The starting design is a 125-residue nanobody against RbcX, a RuBisCO chaperone from Thermosynechococcus vestitus.

Target: MDVKHIAKQTTKTLISYLTYQAVRTVIGQLAETDPPRSLWLHQFTSQESIQDGERYLEALFREQPDLGFRILTVREHLAEMVADYLPEMLRAGIQQANLQQRCQQLERMTQVSEANVENSNLETPE

Starting design: QVQLQESGGGLVQAGGSLRLSCTTSGFTSRKYVMSWFRQAPGEEREFVGEIWASGGFTRYADSVKGRFTISRDNAKNTFYLQMNSLKTEDTAVYYCARRSVLVISYRDPENYDPWGQGTQVTVSS

Modelled complex:
Amino acid sequence: MDVKHIAKQTTKTLISYLTYQAVRTVIGQLAETDPPRSLWLHQFTSQESIQDGERYLEALFREQPDLGFRILTVREHLAEMVADYLPEMLRAGIQQANLQQRCQQLERMTQVSEANVENSNLETPE
Amino acid sequence: QVQLQESGGGLVQAGGSLRLSCTTSGFTSRKYVMSWFRQAPGEEREFVGEIWASGGFTRYADSVKGRFTISRDNAKNTFYLQMNSLKTEDTAVYYCARRSVLVISYRDPENYDPWGQGTQVTVSS
């Protein structure tokens, strides 16, 4: 298992997601200040593949450089905030999610056992 | 802890000019937008304009567009509001305020922290 490779792929995925969130944030901001530009950016984003955030940004810079710079600014701040919380939230989140899965499985097993005991009590006269 | 202090207010004749300053007690990084608001007696605070720390983007309310200009001096941690062609309707207490670049609703005063204490601008006819 190559943990460094996993970390690199995780980072690449996170950058793509943060780019998408930055774009949505700017679209929302523009809806408050400049609805025609908000609509333009929404349509541009649907026409360009945002799955590759860096290629998306290259195309955006050719059309609307100011929006490109704005998205970089929003993305950078969002990444800084996520980075501050991510190690603790990831560790705690995995622990809580695992606990929930274990509890659900144990509840399922307990409900089966209670049904069996209930049927057995009805069938065992003493 | 960042603090904002406005200065430069005063009395000016209609048609005149005035420059307000907003000095910050710390660096304003790329993650913030600095805004100017104004409040006339009996009215709510009204957005005047803003400048983004990154890229120098500016935006202005329609009522001041073409007459007011916002600029910054990073070396002095100071933002300016240059007000030209002043009208009696521009009479108000002017505030500077800071918000995160993540904020969507720029008109909501609760999205700004900190605020300056304000400087009075009075435009006489």

Every structure and outcome here is computed, with no assay behind it. Numbering runs sequentially along each chain, not by an antibody scheme.

The binder sits on a helical surface. In CDR3, Val101 and Leu102 lie against target Thr73, Val74, His77, Leu78 and Met81, and Ser100 hydrogen-bonds to His77. Val101 and Val103 make backbone hydrogen bonds with target Gln29, Ile104 covers target Gly28 and Gln29, and Tyr106 covers target Glu32 and Thr33. In CDR2, Trp52, Ser54 and Phe57 meet the target between Asp66 and Val74, while Arg59 reaches Thr33. In CDR1, Lys31 leans on target His77.

The first candidate is V103A, and predicted binding goes up. The backbone hydrogen bond to target Gln29 survives. Binder Ile104 shifts from target Gln29 to Thr25, Ser105 gains a hydrogen bond to target Glu32, and Lys31 forms a salt bridge with target Glu80. The smaller side chain may let CDR3 settle more comfortably. This becomes the working design.

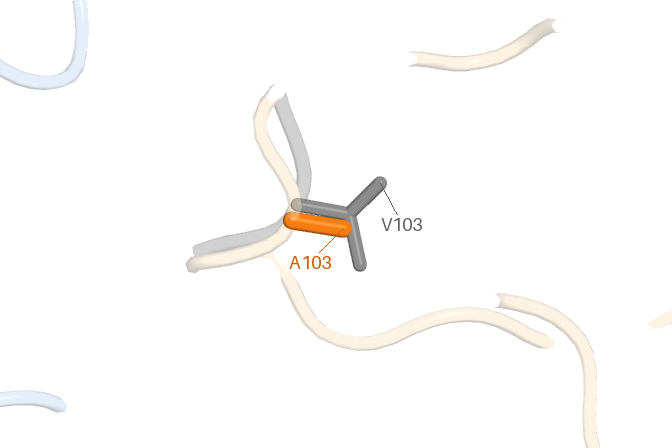
V103A, with no target residue near enough to draw; close-ups show old side chains in gray, new ones in orange and target residues in blue. These views use one predicted model apiece and draw its polar contacts as dashes; the description keeps to bonds found in a majority of the models.

The R59N candidate is assessed next, and its computed binding is weaker than the working design's. Asparagine still touches target Thr33, but binder Lys31 loses its salt bridge and Ser54 leaves target Thr73. The local contact does not explain the drop. Arg59 stays.

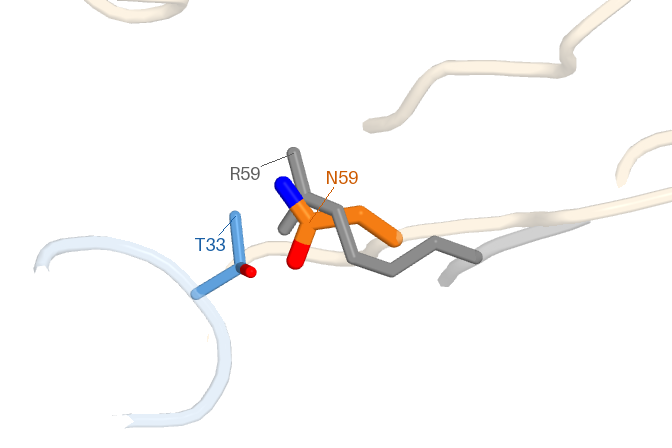
R59N beside target Thr33.

The candidate combining W52Y and V101T is expected to bind less avidly than the working design. Tyr52 gains hydrogen bonds to target Gln29 and Arg70, and Thr101 to target His77, but both lose their contact with target Val74. Polar bonds seem a poor exchange for covering this nonpolar spot, though neither swap can be blamed alone. Both are dropped.

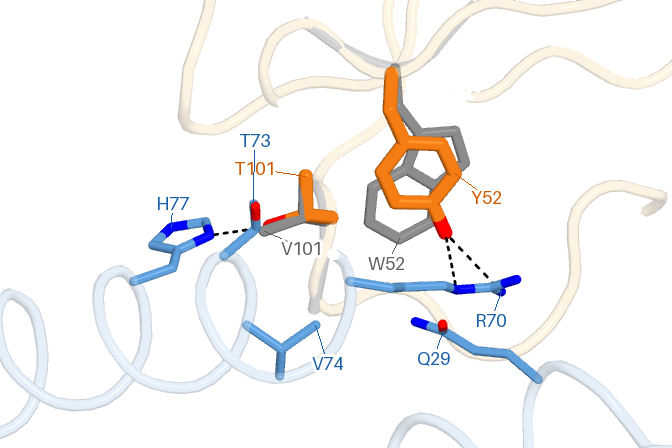
W52Y and V101T among target Gln29, Arg70, Thr73, Val74 and His77.

With the working design as the baseline, V101Y sharply lowers predicted affinity. Valine fits against target Thr73, Val74 and His77, whereas the tyrosine candidate cannot be placed reliably. The ring is plausibly too large for the space. Val101 stays.

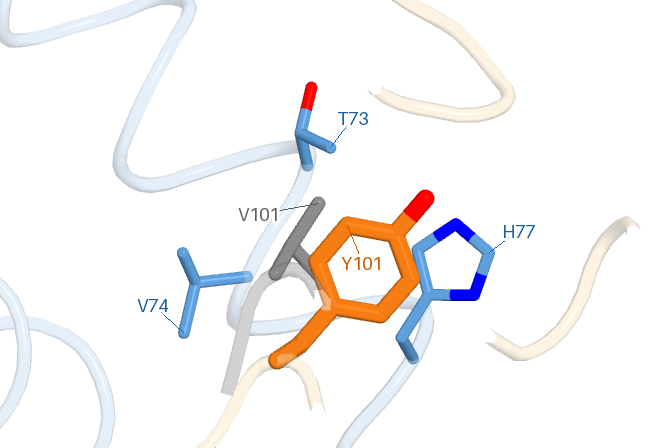
V101Y with target Thr73, Val74 and His77.

With S100N, modelled binding goes down. Asparagine keeps the hydrogen bond to target His77, but neighbouring Val101 loses target Thr73, binder Arg107 leaves target Glu32, and the Lys31 salt bridge breaks. The larger side chain may nudge the loop out of position. Ser100 is retained.

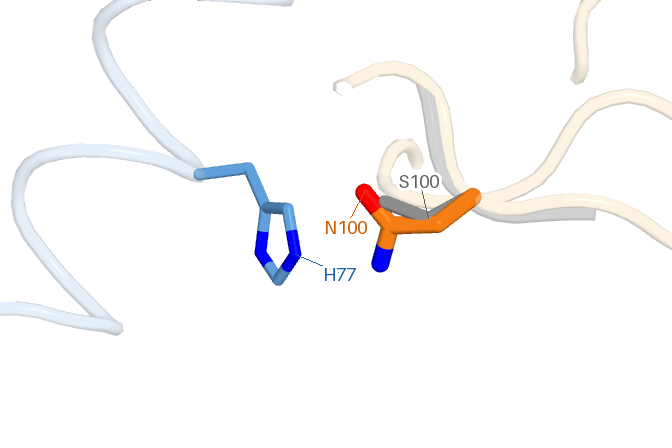
S100N beside target His77.

The next candidate pairs K31M with F57Y, and its predicted binding is stronger than the working design's. Met31 gives up the salt bridge to target Glu80 and lies along Glu76 and His77. Binder position 57 only grazes target Arg70, before and after the swap. Binder Ser54 and Ser100 lose their hydrogen bonds, so the contacts offer no clear reason for the gain, and neither swap earns separate credit. Both are carried forward.

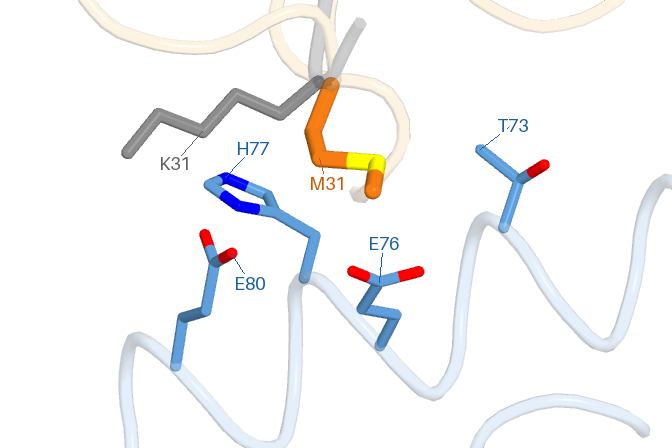
K31M near target Thr73, Glu76, His77 and Glu80.

The M31G candidate is expected to bind more avidly than the working design. Glycine gives up target Glu76 and hardly reaches His77, but binder Tyr32 now rests on that histidine and Ser54 regains its hydrogen bond to target Thr73. Removing the side chain probably makes room for its neighbours. Gly31 joins the working design.

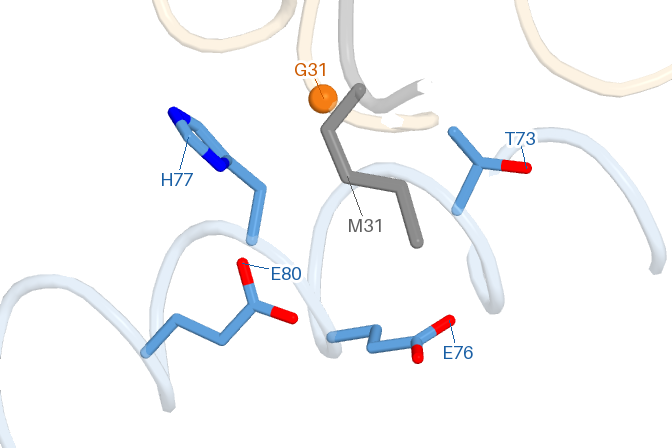
M31G near target Thr73, Glu76, His77 and Glu80.

Against the working design, S54G keeps predicted affinity at baseline. The serine's hydrogen bond and packing with target Thr73 disappear, while binder Tyr57 gains hydrogen bonds to the backbone of target Asp66 and Leu67. These changes may offset each other. The swap is not adopted.

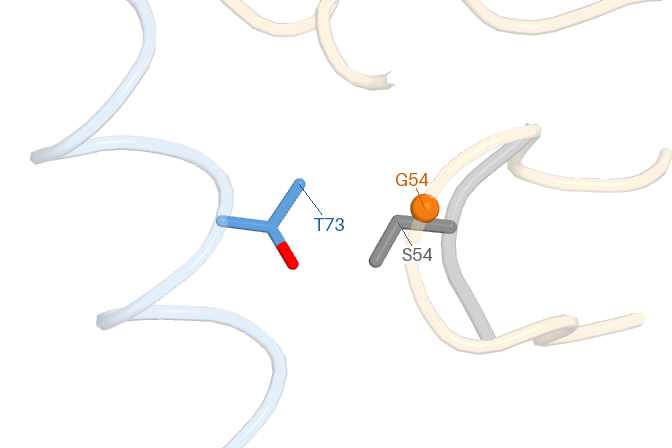
S54G beside target Thr33.

With I104P, computed binding falls. Isoleucine covers target Thr25 and Gly28, whereas proline only skims Gly28, Gln29 and Glu32. A helical glycine leaves a shallow hollow, which proline probably lacks the reach to fill. Ile104 stays.

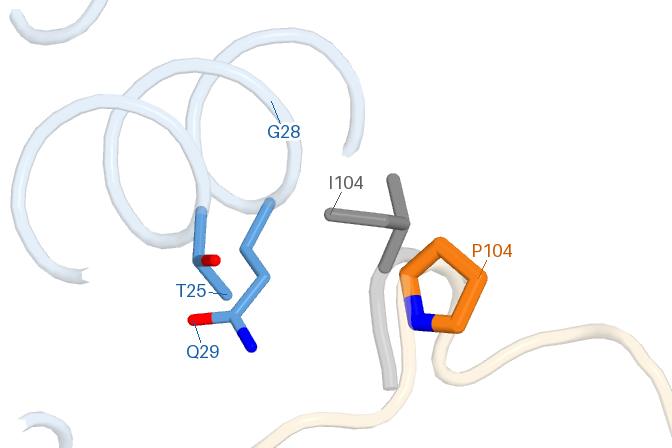
I104P with target Thr25, Gly28 and Gln29.

The G31L candidate comes next, and its predicted binding is weaker than the working design's. Leucine lies on target Glu76 and His77, as methionine did. Some contacts appear elsewhere, but those that binder Tyr32 and Ser54 gained with glycine are lost, suggesting that bulk here obstructs a better fit. Gly31 stays.

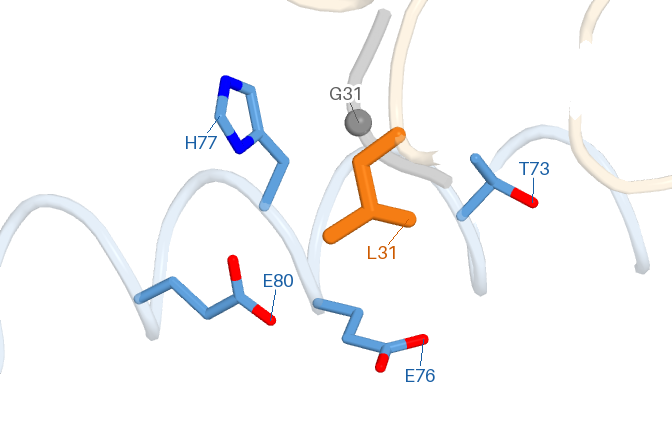
G31L near target Thr73, Glu76, His77 and Glu80.

The A103Y candidate is expected to bind far less avidly than the working design. The backbone bond to target Gln29 persists, but the ring adds no contact, and binder Ile104 loses target Thr25. These modest shifts do not fully explain so large a drop. Since alanine outperforms both valine and tyrosine, the loop appears to need a small residue here. Ala103 is retained.

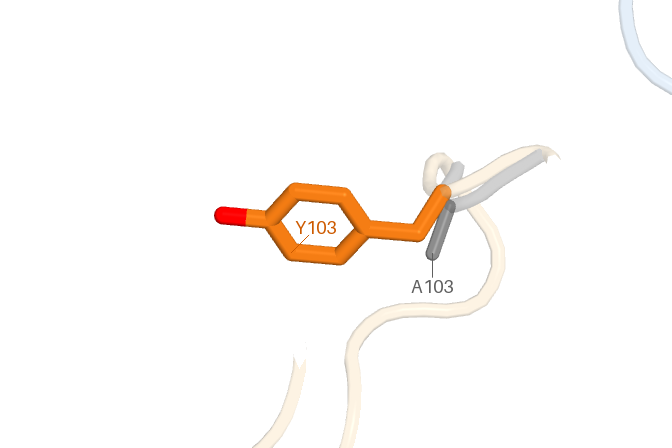
A103Y, with no target residue near enough to draw.

Relative to the working design, R30Y leaves modelled affinity about level. A salt bridge with target Glu76 gives way to packing on it and hydrogen bonds with Glu76 and Glu80. Binder Val101 picks up target Thr73, while Trp52 loses that residue and Val74. The trade looks even, and Arg30 stays.

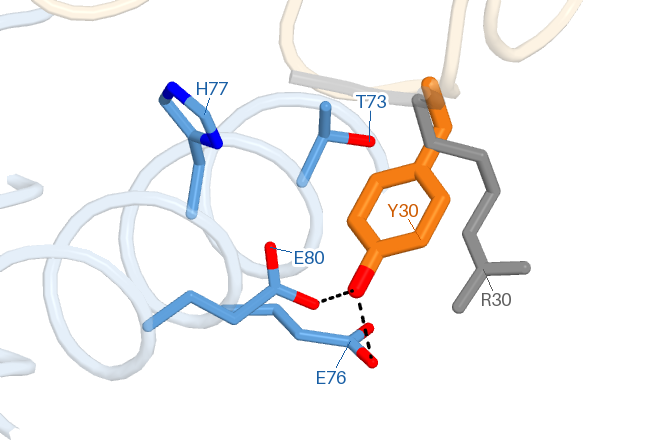
R30Y near target Thr73, Glu76, His77 and Glu80.

With Y106W, predicted binding goes down. Tryptophan keeps the backbone bond to target Glu32 and the contact with Thr33, but no longer lies against Glu32. Binder Tyr32 and Ser54 also lose their partners, so the larger ring may shift the whole binder. Tyr106 stays.

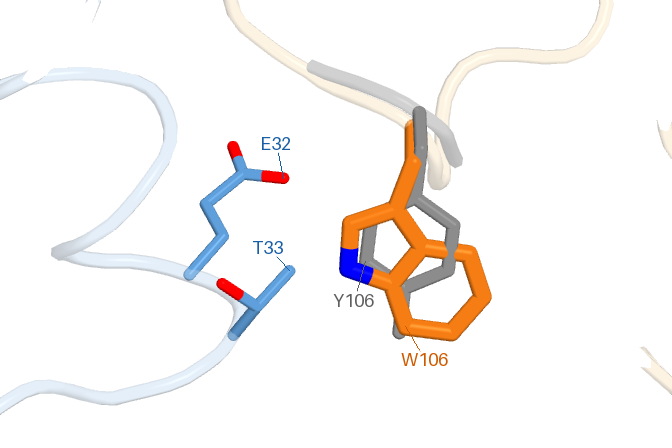
Y106W beside target Glu32 and Thr33.

The candidate carrying I104R and R107S has computed binding on par with the working design's. Arg104 still covers target Thr25 and Gly28, presumably with its aliphatic stem, but brings its positive charge near target Arg24. Ser107 hydrogen-bonds to target Glu32, which the old arginine only brushed. A penalty and a gain may cancel, though the swaps are not tested separately. Neither is kept.

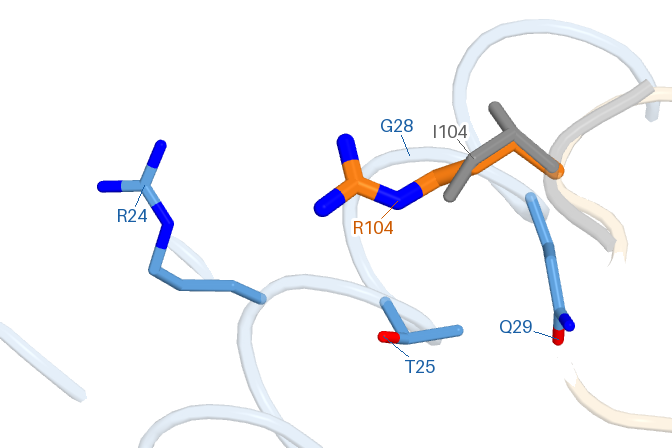
I104R with target Arg24, Thr25, Gly28 and Gln29.

Compared with the working design, L102Y greatly lowers predicted affinity. Leucine nestles against target His77 and Leu78, and with tyrosine no dependable binding arrangement emerges. A larger, more polar ring probably does not fit this patch. Leu102 stays.

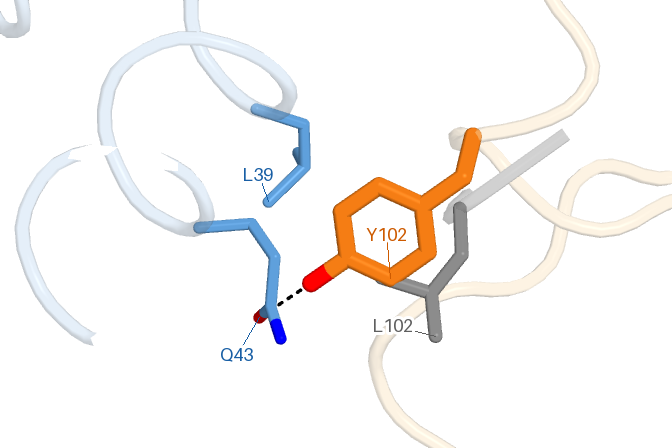
L102Y, with the old binder laid onto the new pose and target Leu39 and Gln43 drawn.

The best design overall carries V103A, F57Y and K31G, the last reached by way of methionine. Its predicted binding is far better than the starting design's, and its modelled interface is moderately confident.

Final design: QVQLQESGGGLVQAGGSLRLSCTTSGFTSRGYVMSWFRQAPGEEREFVGEIWASGGYTRYADSVKGRFTISRDNAKNTFYLQMNSLKTEDTAVYYCARRSVLAISYRDPENYDPWGQGTQVTVSS

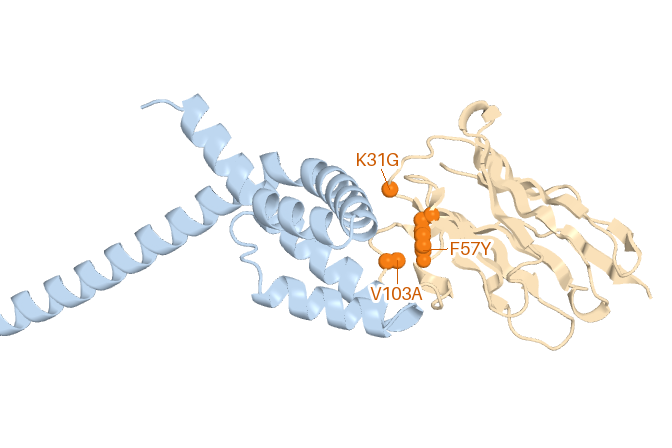
The final complex, with the target pale blue, the binder pale orange and side chains that differ from the start as orange spheres.

The predictions favor a binder that covers target Val74, His77 and Leu78 with closely fitted nonpolar groups: Val101 and Leu102, supported by Trp52. Along target Thr25 to Thr33, they favor backbone hydrogen bonds from binder positions 101 and 103 to Gln29, a side chain at 104 long enough to cover Thr25 and Gly28, and tyrosine over tryptophan at 106. Small residues do best at binder positions 31 (glycine), 100 (serine) and 103 (alanine), apparently by letting their neighbours settle, while arginine beats asparagine at 59. Positions 30 and 54 tolerate the swaps tried. The changes to avoid are proline at 104, bulk at 31 and, above all, tyrosine at 101, 102 or 103.